# Fitting a minibinder to a helical face of an NB-ARC and TPR domain protein

This site asks a binder to cover nonpolar and aromatic side chains while accommodating the charged and amide groups among them. Burying the former is usually favorable, whereas the latter need new partners when they lose water. The target is an NB-ARC and TPR domain protein from leotiomyceta, possibly just one domain of it.

Target sequence: MAEAEAMYRRALEGYEKAWGPEHTSTLNTINNLGSLYSSQGKMAEAEAMYRRALEGYEKAQDGRSGSHVSTGVGRL

Starting minibinder, 85 residues: MSELEKAFRRGVKAVRAGDLKGAAEALKDFVSEVNSRPKASPDDKRRALSALRALSKLKKASPLQKNVYKNYIIAAAEVVFEALQ

Computed backbone of the complex, before any changes:
């Protein structure tokens, strides 16, 4: 169980870096990790993981359709 | 069974079934119940509302992203529900 979590976390970091937050591999890993947390009763961790995923997805959509200026938060 | 619990169970069931109308009705009731509870923190209220708002974004999402939205809604609602037990 701890090994599965570590594997998903490592994969998530790699996929986000290589392909970004909206890529199929990144989203699948987030769903799998969230499901693992849910099965352990760790619902706060599951919620945070899903929220991170959706924030990254929505940020990527903003960058595609609008400029970095529209997000306005310190990173551009 | 409390009205908070009834709304929570109905909402989760509707979201899992893909019943967007039923989910919206149940999550609106859930938000109302959370807002009425003296024990509910500002974060509890905000998280419940966020779950309801995510439903409209789910409607526009791609199939894989719909699963992420569905799972977020369920997890967020459960976190709030458990905080108020």
């Amino acid at each position: 169980m701890a090994e599965a979590e570590a594997m998903y976390r490592r994969a998530l970091e790699g996929y986000e870096k290589a392909w970004g937050p909206e890529h199929t591999s990144t989203l699948n890993t987030i769903n799998n990790l969230g499901s693992l947390y849910s099965s352990q009763g760790k619902m706060a961790e599951a919620e945070a993981m899903y929220r991170r995923a959706l924030e990254g997805y929505e940020k990527a959509q903003d960058g595609r359709s609008g400029s970095h200026v529209s997000t306005g938060v310190g990173r551009l | 069974m409390s009205e908070l619990e009834k709304a929570f169970r109905r909402g989760v069931k509707a979201v899992r079934a893909g019943d967007l109308k039923g989910a919206a009705e149940a999550l609106k009731d859930f938000v109302s119940e959370v807002n009425s509870r003296p024990k509910a923190s500002p974060d509890d209220k905000r998280r419940a509302l966020s779950a309801l708002r995510a439903l409209s974004k789910l409607k526009k999402a791609s199939p894989l992203q719909k699963n992420v939205y569905k799972n977020y809604i369920i997890a967020a609602a459960e976190v709030v529900f458990e905080a108020l037990q």

All structures and outcomes here are computed predictions, and none has been checked by experiment.

The binder's fourth helix runs from target Leu27 and Tyr57, across target Tyr50 and Leu54, to target Met43. From its third helix, binder Arg47 and Lys57 form salt bridges with target Glu47 and Glu58, respectively. Mutations are always in the binder, and target residues are labelled as such. Each trial modifies the reference, the best design so far, and is compared with it.

## Trial 1

Val68 to Ile, Tyr72 to Asp, Ala75 to Gln and Ala76 to Glu together score far below the starting design. In that reference, Tyr72 lies against target Glu47, Tyr50, Arg51 and Leu54. The variant cannot be placed reliably, so its contacts are unknown, but losing the ring and adding acids near target Glu47 are plausible costs.

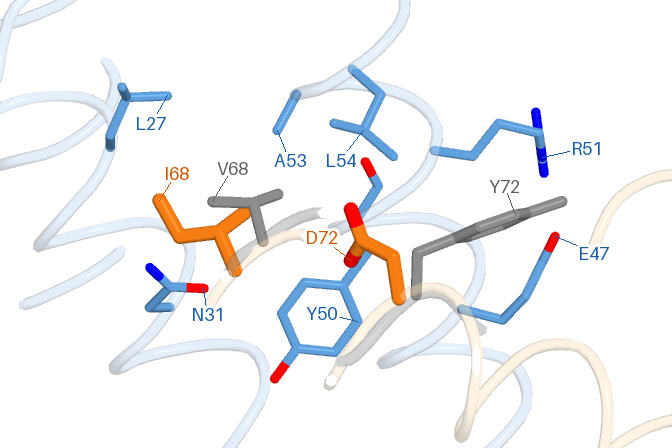
Tyr72 to Asp and Val68 to Ile, overlaid on the reference pose near target Glu47, Tyr50 and Leu54, with old side chains gray, new ones orange and target residues blue. In every panel, a dashed line is a polar contact in that particular model; a bond that most other predictions lack is treated as absent in the text.

## Trial 2

The combination of Val68 to Ala, Asn71 to Arg, Tyr72 to Asp and Glu78 to Leu is predicted to be strongly deleterious. No dependable binding geometry emerges. Besides the Tyr72 ring, it removes the Asn71 amide that hydrogen-bonds to target Asn31 and trims the side chain touching target Leu54, probably undermining the middle of the interface.

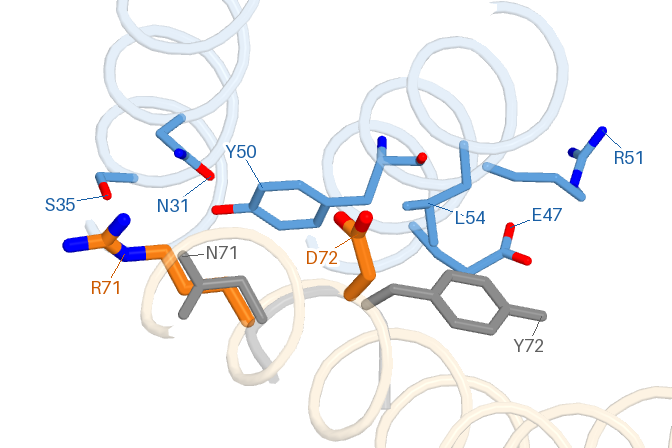
Tyr72 to Asp and Asn71 to Arg, overlaid on the reference pose near target Asn31, Tyr50 and Arg51.

## Trial 3

With Lys57 to Tyr, Asn71 to Tyr and Tyr72 to Ser, the binder scores far below the reference. Its placement is uncertain. The charge that pairs with target Glu58 is gone, and tyrosines added elsewhere apparently cannot make up for the groups removed.

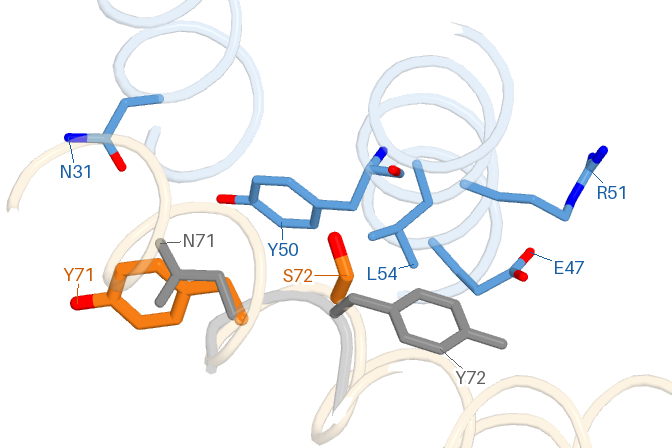
Tyr72 to Ser and Asn71 to Tyr, with target Asn31, Tyr50 and Leu54.

## Trial 4

Lys57 to Phe, Leu64 to Pro and Val68 to Thr are predicted to be roughly neutral together. Phe57 trades the salt bridge for packing against target Gly72 and Val73, while Pro64 gives up the leucine's contacts with target Thr24, Leu27 and Asn28. Thr68 still meets target Leu54, reaches target Tyr50 and hydrogen-bonds to target Asn31. Gains and losses may cancel, and the reference stays unchanged.

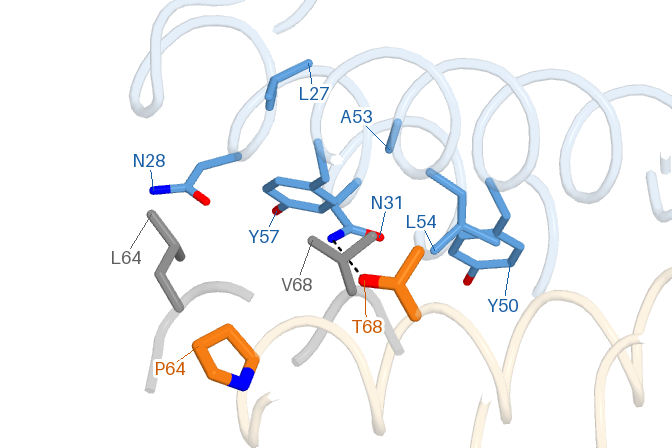
Val68 to Thr and Leu64 to Pro, with target Leu27, Asn31 and Leu54.

## Trial 5

A variant carrying Arg47 to Gln, Tyr72 to Phe and Ala76 to Val scores below the reference. The changes converge on target Glu47: Gln47 loses the salt bridge to it, and Phe72 no longer rests against it, though the ring keeps its other partners. Val76 now touches that glutamate, but nonpolar contact is probably a poor substitute for charge pairing.

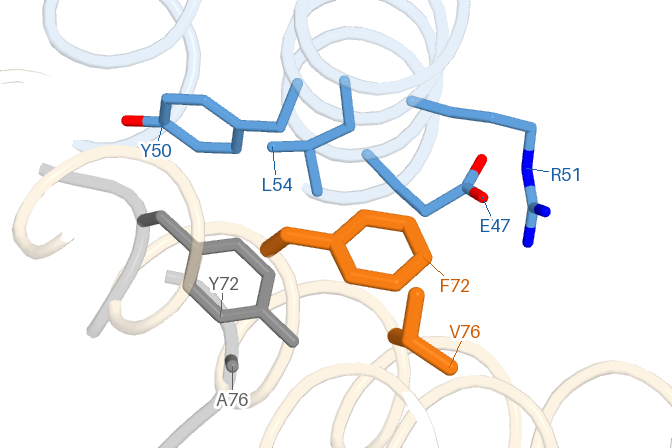
Tyr72 to Phe and Ala76 to Val, with target Glu47, Tyr50 and Arg51.

## Trial 6

Changing Leu64 to Met, Val68 to Ala and Tyr72 to Gly is predicted to be deleterious. Gly72 only grazes target Tyr50, and the binder shifts, with Met64 against target Thr24 and Tyr57 and Ala68 still on target Leu54. A new hydrogen bond from Gln65 to target Gln61 may soften the loss of the ring.

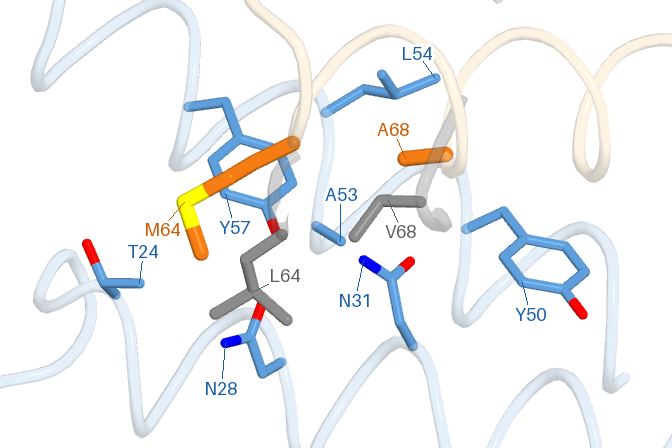
Leu64 to Met and Val68 to Ala, with target Thr24, Leu54 and Tyr57.

## Trial 7

Leu64 to Gln, Gln65 to Met, Val68 to Phe and Ala75 to Trp score far below the reference. There, Val68 sits on target Leu54 and Ala75 fits against target Ala46, Glu47 and Tyr50. Large rings at these positions may hold the helices apart, though the variant has no trustworthy pose to confirm it.

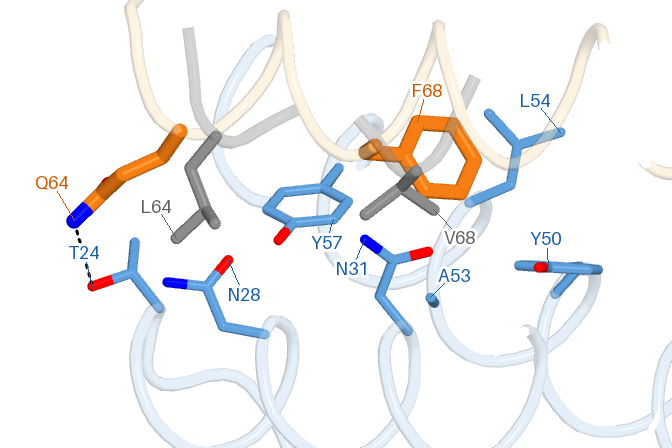
Val68 to Phe and Leu64 to Gln, with target Thr24, Asn28 and Leu54.

## Trial 8

Leu64 to Val, Gln65 to Val and Glu78 to Tyr score far above the reference. Val64 keeps target Leu27 and Asn28 but releases target Thr24. Val65 lies against target Tyr57 without the former hydrogen bond, and Tyr78 touches target Met43 as the glutamate does. Nearby, Val68 gains target Leu27 while Tyr69 leaves target Tyr57.

The compact valines may seat this end of the helix better on the nonpolar surface, although no mutation is isolated. All three pass into the new reference.

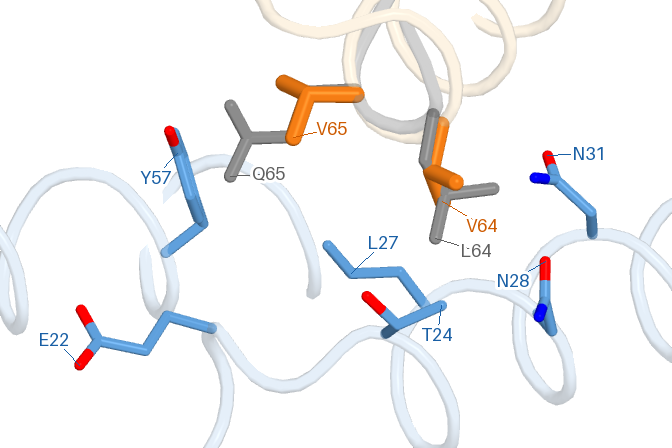
Leu64 to Val and Gln65 to Val, with target Leu27, Asn28 and Tyr57.

## Trial 9

The set Lys60 to Val, Asn67 to Gln, Tyr78 to Glu and Glu82 to Arg is predicted to be beneficial. The longer Gln67 settles against target Asn31, which the asparagine only brushes. Arg82, replacing an unengaged glutamate, hydrogen-bonds to the backbone of target Gly41 and lies along target Met43. Position 60 stays off the target, and Lys57 loses packing with target Glu58 but keeps the salt bridge.

Added reach at 67 and 82 may explain the gain. The restored Glu78 still meets target Met43, suggesting that tyrosine is dispensable there. This variant becomes the reference.

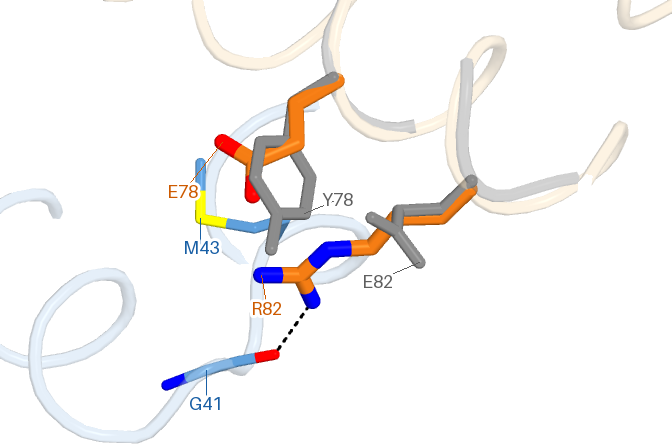
Tyr78 to Glu and Glu82 to Arg, with target Gly41 and Met43.

## Trial 10

With Val64 to Leu, Val65 to Phe, Gln67 to Asn and Arg82 to Glu, the design scores far below the reference. Positions 67 and 82 disengage, Leu64 holds only target Leu27, and Val68 loses that same residue. Phe65 spreads over target Glu22, Leu27, Leu54 and Tyr57, yet its wider coverage does not rescue the combination.

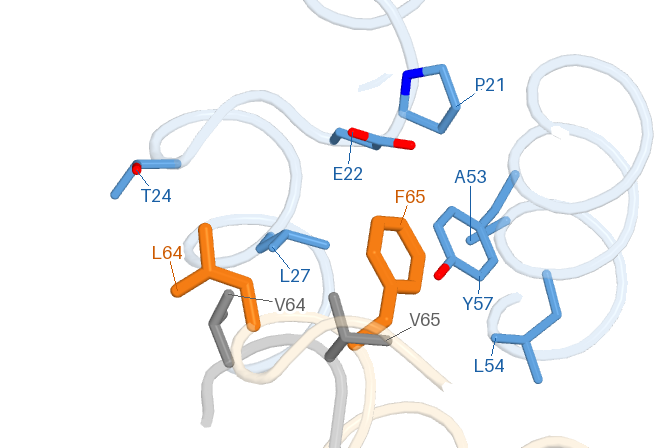
Val65 to Phe and Val64 to Leu, with target Glu22, Leu27 and Tyr57.

## Trial 11

Mutating Arg47 to His, Lys57 to Met and Ala76 to Pro is predicted to be strongly deleterious. The partners of target Glu47 and Glu58 are both replaced, and no reliable complex results. Proline may also distort the fourth helix, so charge and backbone effects cannot be separated.

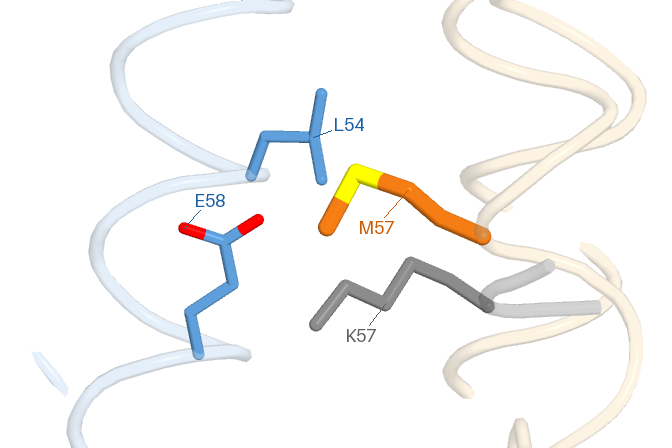
Lys57 to Met, with target Leu54 and Glu58.

## Trial 12

Together, Arg47 to Lys, Ala48 to Ser, Val64 to Gly and Val65 to Lys score far below the reference. Lys47 preserves its salt bridge, and Ser48 stays clear of the target. Gly64 hardly reaches target Leu27, which Val68 also loses. Lys65 retains target Tyr57 and pairs with target Glu22, but approaches the positive target Arg64. Lost packing and repulsion could both contribute.

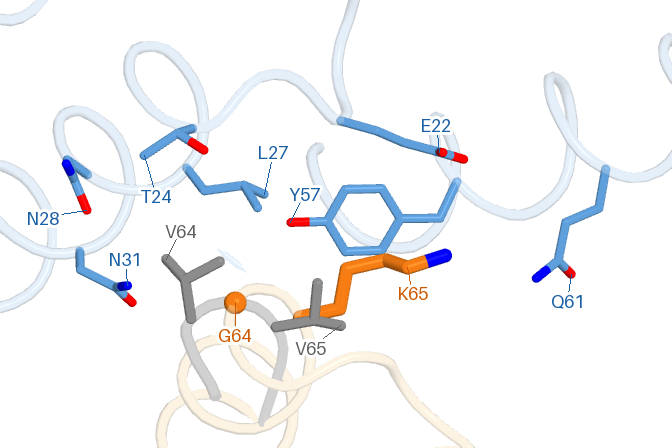
Val65 to Lys and Val64 to Gly, with target Glu22, Leu27 and Tyr57.

## Trial 13

For Arg47 to Asp, Val64 to Ala, Tyr72 to Phe and Ala75 to Gly, the predicted effect is strongly deleterious. Phe72 keeps the tyrosine's partners and adds target Val73, so the cost may lie elsewhere. Asp47 cannot pair with target Glu47, Ala64 loses target Asn28, and Gly75 loses target Tyr50. The hydrogen bond from Arg82 to target Gly41 also disappears.

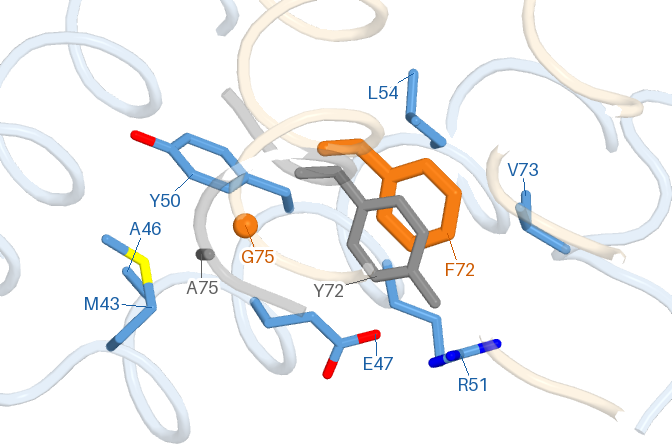
Tyr72 to Phe and Ala75 to Gly, with target Glu47, Tyr50 and Val73.

## Trial 14

The variant with Lys57 to Gln, Asn71 to Asp and Ala76 to Leu scores far below the reference. Gln57 drops the salt bridge to target Glu58. Asp71 stays on target Tyr50 but loses the hydrogen bond to target Asn31, perhaps because a carboxylate cannot donate one. Leu76 gains packing against target Glu47 as Arg47 loses it, while Gln67 and Val68 slip off target Asn31 and Leu27, respectively.

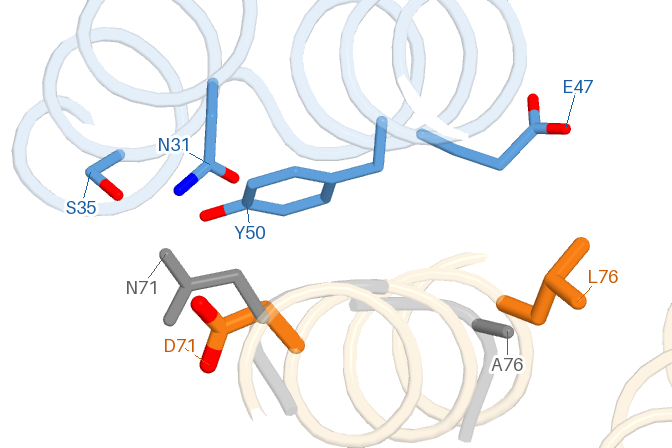
Asn71 to Asp and Ala76 to Leu, with target Asn31, Glu47 and Tyr50.

## Trial 15

Val64 to Phe, Asn71 to Leu, Tyr72 to Leu and Ala76 to Gly are predicted to be highly deleterious. Phe64 loses target Asn28, Leu72 loses target Arg51, and neither Leu71 nor Gln67 engages target Asn31. Arg82 also comes away from target Met43. Nonpolar replacements seem to serve the polar parts of this face poorly, and glycine may loosen the helix.

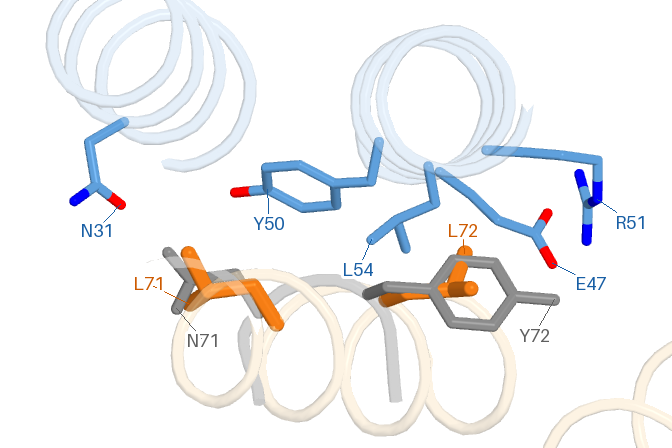
Tyr72 to Leu and Asn71 to Leu, with target Asn31, Tyr50 and Arg51.

## Trial 16

After Arg47 to Glu, Val68 to Ala, Tyr69 to Leu and Tyr72 to Val, the binder scores far below the reference. Binder Glu47 now faces target Glu47, putting like charges where the reference has a salt bridge. Leu69 lacks the hydroxyl that bonds to target Glu58, and Val72 no longer reaches target Glu47. The binder shifts, perhaps to accommodate the smaller side chains, and positions 64 and 68 both leave target Leu27.

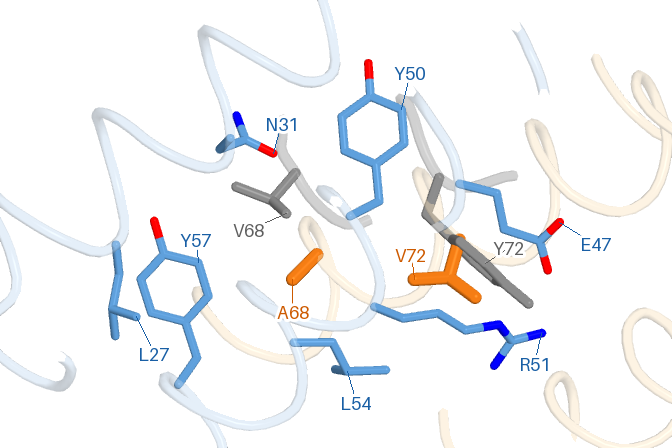
Tyr72 to Val and Val68 to Ala, with target Leu27, Tyr50 and Leu54.

## Trial 17

Combining Tyr72 to Met, Glu78 to Asp and Val79 to Tyr is predicted to be strongly deleterious. Asp78 keeps target Met43, but positions 72 and 79 both lose target Glu47. The binder moves, gaining a hydrogen bond from its Ser50 to target Arg51, while Val64 and Val68 leave target Leu27 and Gln67 leaves target Asn31. Reshaping one stretch of the helix appears to unseat another.

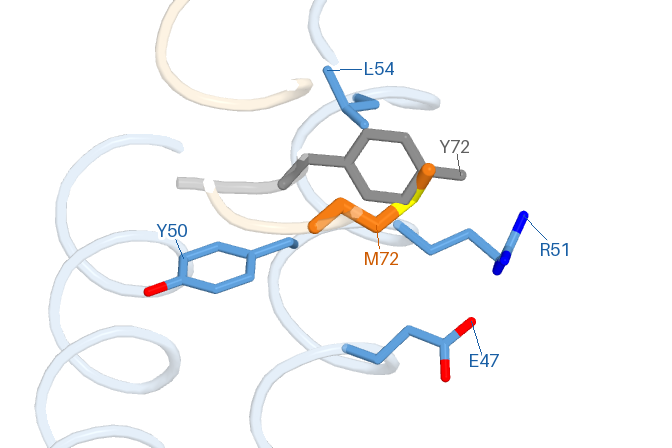
Tyr72 to Met, with target Glu47, Tyr50, Arg51 and Leu54.

## What the predictions favor

The best design comes from trial 9. It scores far above the start, has a confidently modelled interface, and carries Lys60 to Val, Leu64 to Val, Gln65 to Val, Asn67 to Gln and Glu82 to Arg.

Final sequence: MSELEKAFRRGVKAVRAGDLKGAAEALKDFVSEVNSRPKASPDDKRRALSALRALSKLKVASPVVKQVYKNYIIAAAEVVFRALQ

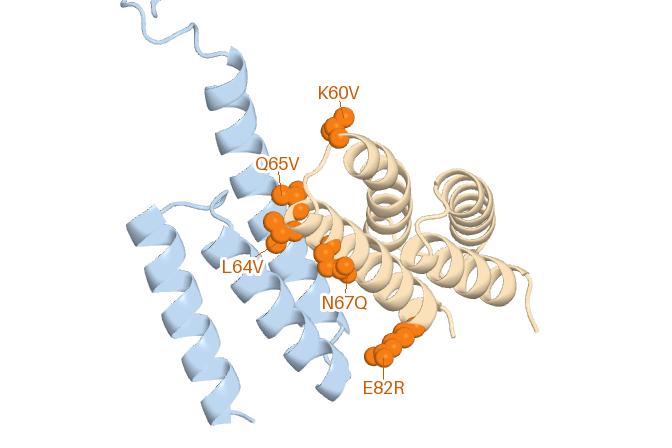
The final complex, with the target pale blue, the binder pale orange and side chains that differ from the start as orange spheres.

Because mutations always come in groups, preferences at single positions are inferences. At the center, the predictions favor Tyr72 across target Glu47, Tyr50, Arg51 and Leu54; every variant replacing it scores below its reference. Around it they favor compact side chains: valines at 64, 65 and 68 over target Leu27, Leu54 and Tyr57, Ala75 against target Tyr50, and Val79 beside target Met43. Threonine may be tolerated at 68.

The favored polar groups each have a partner. Positive charges at 47 and 57 meet target Glu47 and Glu58, and Tyr69 hydrogen-bonds to the latter. Amides at 67 and 71 meet target Asn31, and Arg82 reaches the backbone of target Gly41.

The predictions argue against acids at 47, 71 or 72, large rings at 68 or 75, glycine along the binding helix and proline in its middle. They favor keeping the whole helix seated, with its polar partners intact, over enlarging any single contact.